The surface that the binder covered was largely hydrophobic: a helical stretch rich in leucine, isoleucine, methionine and valine, with a lysine and a glutamate toward one end and several loops and a strand alongside. It belonged to a bacterial protein described as a cell division inhibitor, and the binder was a helical minibinder of 64 residues. All structures here were computed, and the binding outcomes were predictions drawn from them, not measurements.

Target sequence: MKIYRLESKQKLPISLDQAWEFFSNPANLKKITPPYMGFKTLSGDDKPMFAGQIIQYIVTPIAGIPTKWVTEITHVDDKHYFVDEQRFGPYSLWHHKHFFKAIPGGIEMEDIVDYKLPLGILGQMVHPILVAPKLKEIFEFRKAILTSMFGELK

Starting binder: QELTHEELAQLAAELALLKLMAKFPEEFPPDPDAPENRAAVRSAYNFLRLFSTEELRKAIKKLQ

Folding the sequences together gives this model.
Amino acid sequence: MKIYRLESKQKLPISLDQAWEFFSNPANLKKITPPYMGFKTLSGDDKPMFAGQIIQYIVTPIAGIPTKWVTEITHVDDKHYFVDEQRFGPYSLWHHKHFFKAIPGGIEMEDIVDYKLPLGILGQMVHPILVAPKLKEIFEFRKAILTSMFGELK
Amino acid sequence: QELTHEELAQLAAELALLKLMAKFPEEFPPDPDAPENRAAVRSAYNFLRLFSTEELRKAIKKLQ
Repeated sequence: MKIYRLESKQKLPISLDQAWEFFSNPANLKKITPPYMGFKTLSGDDKPMFAGQIIQYIVTPIAGIPTKWVTEITHVDDKHYFVDEQRFGPYSLWHHKHFFKAIPGGIEMEDIVDYKLPLGILGQMVHPILVAPKLKEIFEFRKAILTSMFGELK
Repeated sequence: QELTHEELAQLAAELALLKLMAKFPEEFPPDPDAPENRAAVRSAYNFLRLFSTEELRKAIKKLQ
């Protein structure tokens, strides 16, 4: 089945140390996720990020059924990047790289998500209609919140 | 009466199956009620219910 990719970049007028402190804290995920996703952490977000860390959530979309999502932090390169992967959840593959690099005036962060739908061939019909637009919406919200929290760098 | 969120997710899954059966008839059992087709719809339903009612309504319009 097809593996899809979403890429998102954003420049923020903060230091690399400030960015890493915020993003390497798993408890901050829900602060930058749309409220309608209903993120509730069950366990594992009470320590700074480390490779092998397991984080468990319930995600409850509007009027939907609570769904368990289990994340493993698979790679951490201090102040450079980290990777989270779904171990249990709604996708058949979810692999999210987070990159951070210093630039003049702040940092540039990059998100790369490789994902695969659990729908078999039905995914070809619903990906462009529902999944790609939803993920774009989630990342546009993330950009807007980060701009509100930290400002914008051109 | 308006369809519930779950009914919308189910309808979207059913329409996605029917559209693919028409487009790729050799890839699916011809009977929509065949076990393989029901399993595909059930899998799709479980994922699609994560979307809002508005999103599901838009998808249904495009799948019809």

The starting design could not be placed on the target with confidence, so it had no dependable contacts. Each trial mutated the best design so far and was compared with it.

Trial 1 made L48Y in the binder's second helix, where Leu48 had no known partner. The variant was predicted to bind worse and was dropped. Its position on the target was just as uncertain, so no contact could explain the effect of the larger, aromatic side chain.

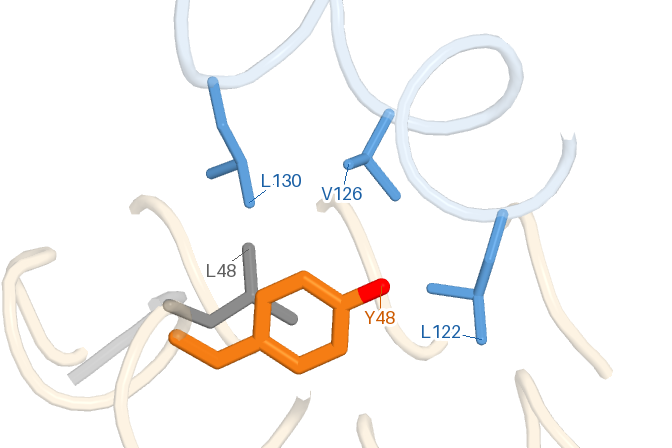
L48Y is shown with target Leu122, Val126 and Leu130, with the old side chain in gray, the new one in orange and the target's residues in blue. Only one of the repeated predictions is pictured each time, with dashes for its possible hydrogen bonds; the discussion ignores those that don't recur across predictions.

Trial 2 reversed a charge in the third helix with E55K, again at a residue without established contacts. Predicted binding was worse. The lysine variant did not settle on the target either, leaving the cause unclear, and Glu55 stayed.

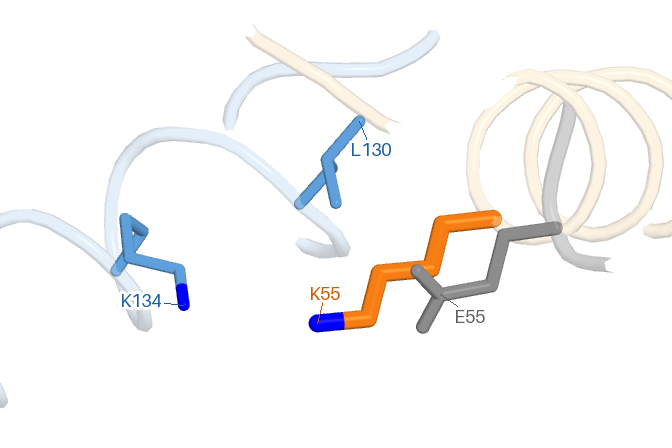
E55K is shown with target Leu130 and Lys134, the old binder laid onto the new pose.

In trial 3, F51E replaced Phe51, in the loop between the second and third helices, whose partners were likewise unknown. This design was expected to bind worse. No reliable complex emerged, though a carboxylate would generally be a poor substitute for an aromatic ring near a greasy surface.

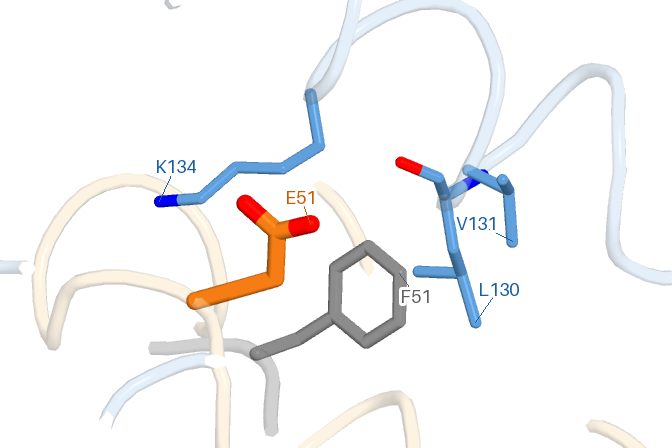
F51E is shown with target Leu130, Val131 and Lys134.

Trial 4 shortened a side chain in the first helix with L20V; Leu20 had no dependable contacts. The variant was predicted to bind better and became the best design so far. The binder now took up a defined position, with Val20 against the target's Leu122 and Met125. The compact valine may have let the helix sit closer to these hydrophobic residues than leucine had allowed.

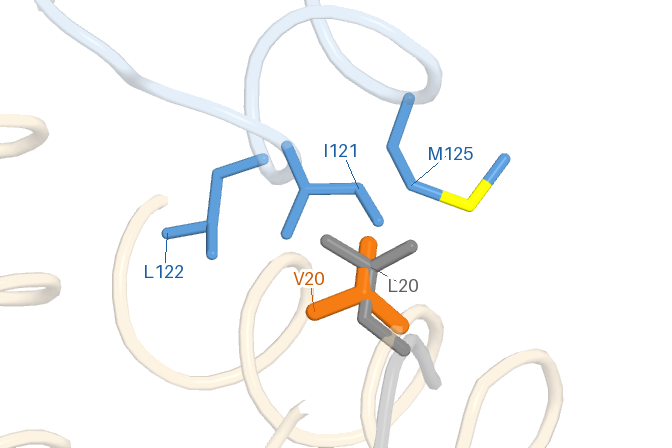
L20V is shown with target Ile121, Leu122 and Met125.

Trial 5 combined L17I+E55V+K62V on the Val20 design. In the first helix, Leu17 had only grazed the target's Leu122. In the third, Glu55 had formed a salt bridge with target Lys134 while lying near the like-charged Glu137, and Lys62 had rested on target Ile129. The prediction was for far worse binding, and the complex lost its definition. Removing the salt bridge might have contributed, as might placing β-branched residues in helices, but no single mutation could be blamed.

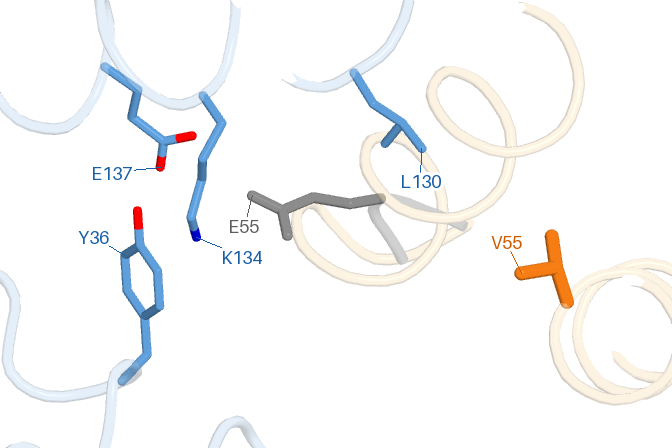
E55V is shown with target Tyr36, Leu130, Lys134 and Glu137, the variant laid onto the earlier design's pose.

Trial 6 tested F51L, at a loop residue whose ring lay against the target's Leu130, Val131 and Lys134. The leucine variant was predicted to bind far worse and could no longer be positioned reliably. Hydrophobicity alone seemed insufficient here: a broad, flat ring probably spanned those side chains in a way that leucine could not.

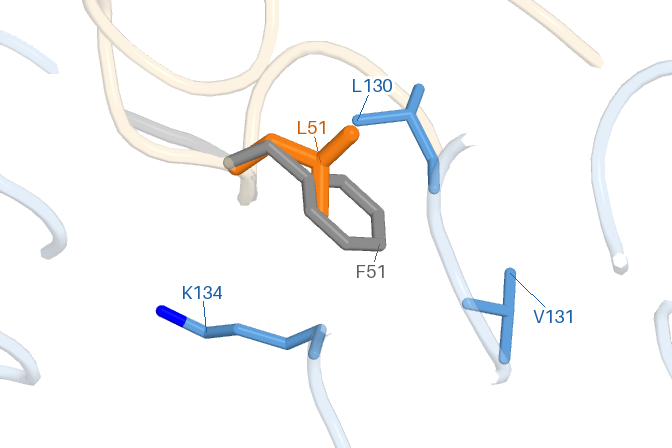
F51L is shown with target Leu130, Val131 and Lys134, the variant laid onto the earlier design's pose.

Trial 7 introduced A59R in the third helix, where the methyl group of Ala59 met the target's Leu130. Modelled binding was far worse, with no trustworthy arrangement of the two chains. A long, charged arginine probably had too little room where alanine had fitted closely against a hydrophobic neighbour.

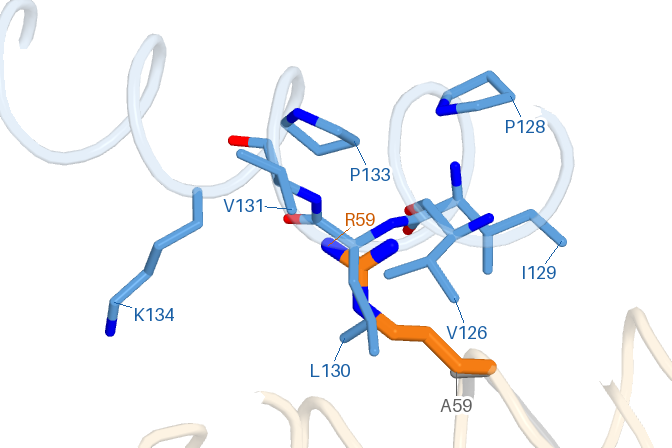
A59R is shown with target Val126, Pro128, Ile129, Leu130, Val131, Pro133 and Lys134, the variant laid onto the earlier design's pose.

Trial 8 returned to E55K, this time with Glu55 lying against the target's Lys134 and paired with its charge, close to Glu137. The design was predicted to bind far worse, and its placement became uncertain. Lysine would have turned the attraction to Lys134 into repulsion, and any benefit from Glu137 apparently did not compensate. Every variant that had given up this glutamate had fared worse, consistent with a role for the salt bridge.

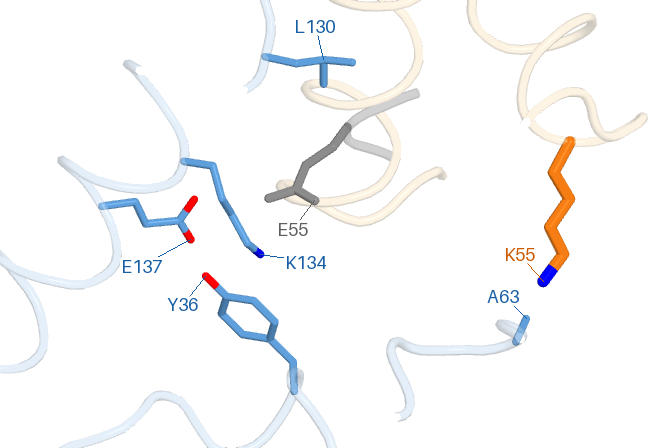
E55K is shown with target Tyr36, Ala63, Leu130, Lys134 and Glu137, the variant laid onto the earlier design's pose.

Trial 9 made F24M+L48I+R49H. Phe24, in the loop after the first helix, had touched the target's Ile121. In the second helix, Leu48 had brushed target Val126 and Leu130, and Arg49 had leaned on target Ile65. Together the mutations were predicted to make binding far worse, and no dependable interface remained. The loss of a ring, the altered branching and the shorter reach of histidine were all possible causes that this trial could not separate.

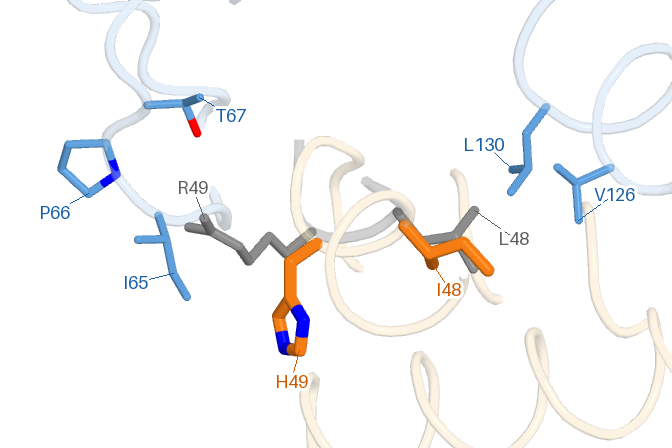
R49H and L48I are shown with target Ile65, Pro66, Thr67, Val126 and Leu130.

Trial 10 used L48A to trim Leu48, which made only glancing contact with the target's Val126 and Leu130. Far worse binding was predicted, and the binder had no clear position. Such light contacts did not explain so large an effect. Leucine may also have supported the binder's own helices, although that was not shown.

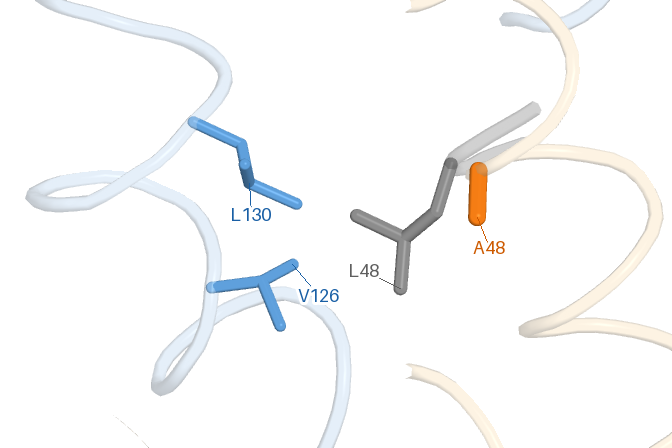
L48A is shown with target Val126 and Leu130.

Trial 11 made E27R in the loop after the first helix, where Glu27 lay against the target's Ile121. Predicted binding was about the same, so the mutation was not kept. Arg27 touched Ile121 too. The contact probably relied on the aliphatic stem that both side chains share, with the charge at the tip mattering little.

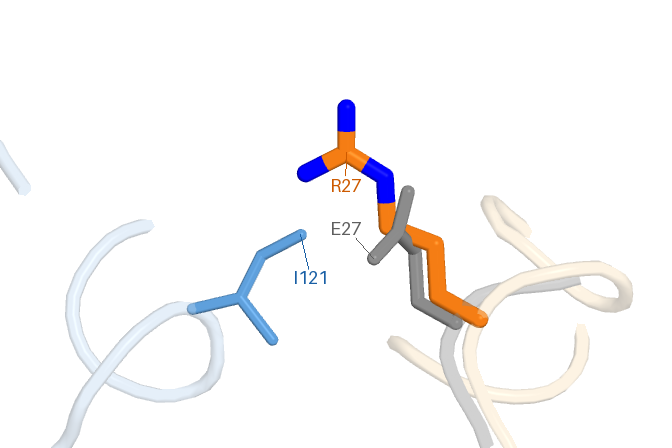
E27R is shown with target Ile121.

Trial 12 added a hydroxyl with F51Y to the ring that covered the target's Leu130, Val131 and Lys134. This variant was predicted to bind better and became the best design so far. Tyr51 kept the same partners, while the binder's Val20 gained contact with target Ile121. Since both leucine and glutamate had done worse here, the position appeared to favor an aromatic ring. The hydroxyl's advantage was less clear, as no new hydrogen bond appeared; a small shift in seating was one possibility.

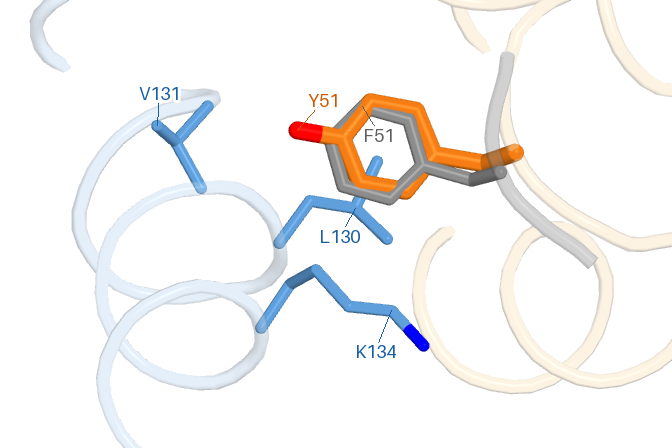
F51Y is shown with target Leu130, Val131 and Lys134.

Trial 13 placed A40K in the second helix of the design carrying Val20 and Tyr51. Ala40 had been in contact with the target's Leu122. The prediction showed little change in binding, and the mutation was set aside. Lys40 still met Leu122, presumably through its methylene groups, and the binder's Glu55 regained close contact with target Lys134. Unlike position 59, this alanine site seemed to have room for a long, charged residue.

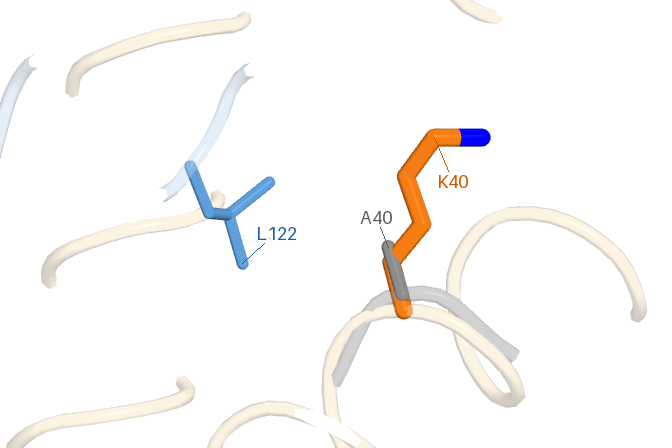
A40K is shown with target Leu122.

Trial 14 tried L48M, with Leu48 now resting on the target's Val126. The methionine variant was expected to bind far worse, and the model no longer gave it a reliable position. In this background, a flexible, unbranched chain may have been a poor replacement for the shape of leucine, despite their similar size and hydrophobicity.

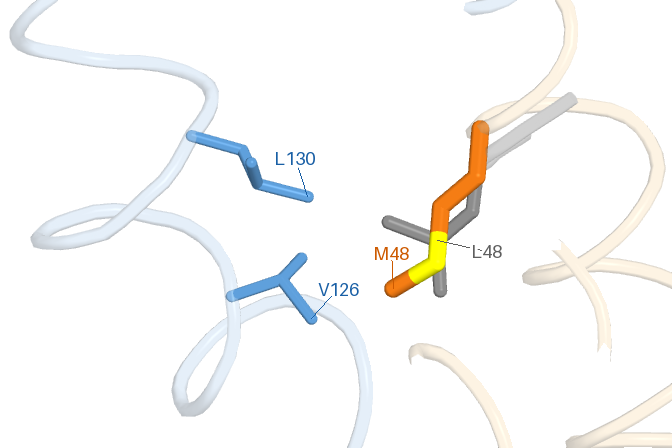
L48M is shown with target Val126 and Leu130.

Trial 15 made F24Y at the loop residue whose ring touched the target's Ile121. Binding was predicted to stay much as it was, and Phe24 was retained. Tyr24 preserved the Ile121 contact and added a hydrogen bond to target Gln124. If that bond was exposed to solvent, it may only have replaced bonds to water, giving no net gain.

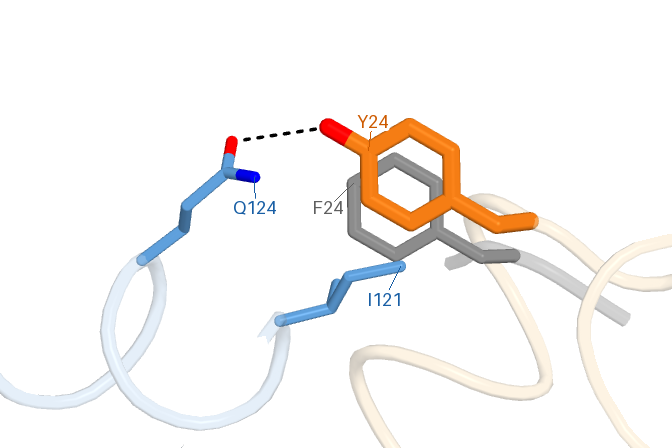
F24Y is shown with target Ile121 and Gln124.

Trial 16 combined E6I+F28P+L63F. Glu6, in the first helix, had no persistent partner; Phe28, in the following loop, lay on the target's Ile121 and Leu122; and Leu63, in the third helix, touched target Ile129. The set left predicted binding essentially unchanged and was not carried forward. Ile6 reached target Ile65, and Phe63 spread over target Met125, Val126 and Ile129. However, Pro28 made no lasting contact, the binder's Phe24 and Glu27 left Ile121, and its Leu48 left Val126. The gains and losses plausibly cancelled.

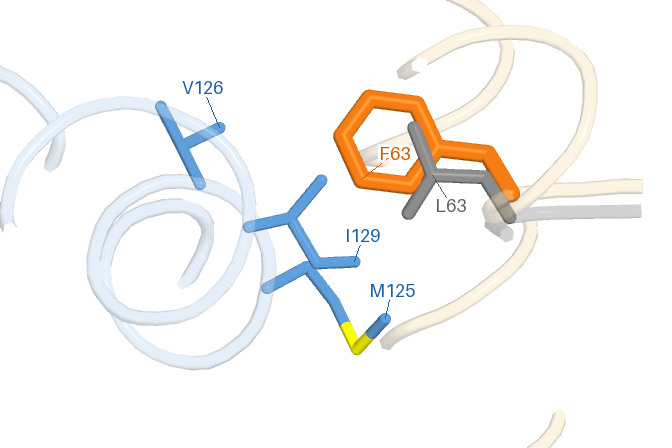
L63F is shown with target Met125, Val126 and Ile129.

Trial 17 made A16T+L18Q+A40K. Ala16 in the first helix and Ala40 in the second both touched the target's Leu122, while Leu18, also in the first helix, had no steady partner. The combination was predicted to bind far better and became the best design so far. Thr16 now met target Leu122, Met125 and Val126, Lys40 stayed on Leu122, and Gln18 made no consistent contact. Elsewhere, the binder's Glu55 closed up against target Lys134 and its Leu63 reached target Met125, while its Leu48 eased away from Val126.

A40K alone had made little difference, which pointed to the other mutations or to their combination. Threonine may have filled space that alanine left empty, and glutamine may have suited a position off the interface better than leucine, but neither was tested alone.

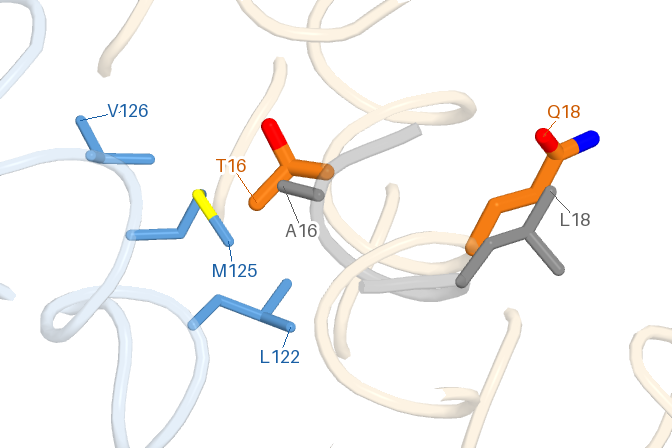
A16T and L18Q are shown with target Leu122, Met125 and Val126.

Trial 18 repeated L48M on this new design, in which Leu48 only skimmed the target's Val126 and Leu130. The variant was predicted to bind about as well, and leucine stayed. Met48 settled against Leu130, while the binder's Thr16 lost its contact with Val126. The contrast with trial 14 suggested that tolerance at position 48 depended on the rest of the interface, which may now have been secure enough to absorb the change.

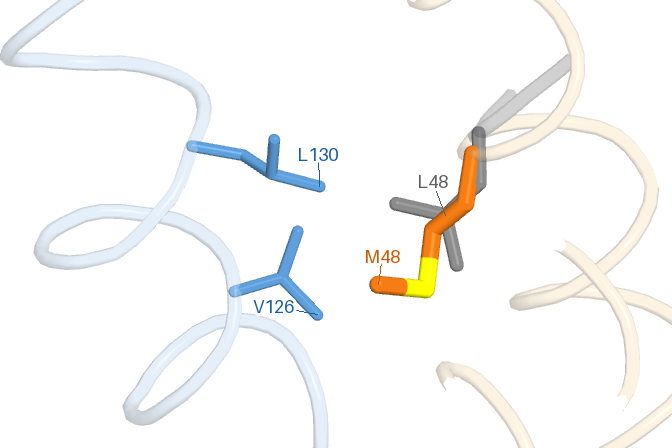
L48M is shown with target Val126 and Leu130.

The best design overall came from trial 17 and carried A16T+L18Q+L20V+A40K+F51Y. It was predicted to bind far better than the start, with a confidently modelled interface.

Final binder: QELTHEELAQLAAELTLQKVMAKFPEEFPPDPDAPENRAKVRSAYNFLRLYSTEELRKAIKKLQ

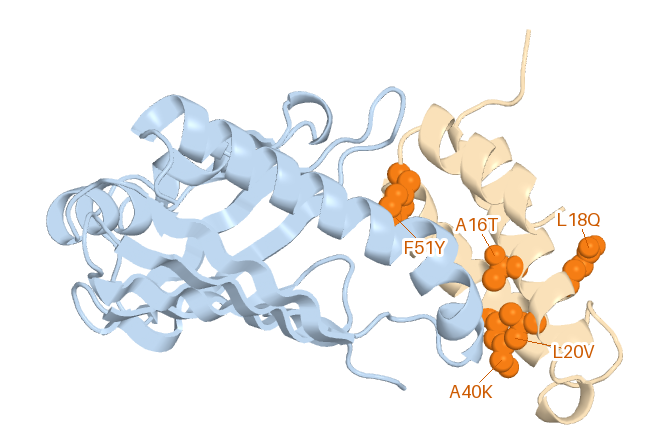
The whole final complex is shown with the target in pale blue, the binder in pale orange and the side chains that differ from the start as orange spheres.

The predictions favored a binder that closely covered the target's hydrophobic helical stretch from Ile121 to Val131. At one end, compact side chains at binder positions 16 and 20, threonine and valine, sat on target Leu122 and Met125, while the rings of Phe24 and Phe28 covered Ile121. At the other, the preference was for an aromatic ring at 51, best as tyrosine, against target Leu130 and Lys134, a small residue at 59 against Leu130, and glutamate at 55 to pair with Lys134. The binder's Lys62 and Leu63 covered target Ile129. Its Phe47 lay among target Pro90, Tyr91, Leu117, Pro118, Leu119 and Val131, and its Leu50 on Thr67 and Pro90, though neither was varied.

Binder positions 27 and 40 tolerated long, charged side chains, and an extra hydrogen bond from position 24 brought no predicted benefit. The predictions argued against a positive charge at 55, a bulky, charged residue at 59, and loss of the ring at 51. They also favored keeping leucine at 48, where no replacement helped despite its light contact with the target.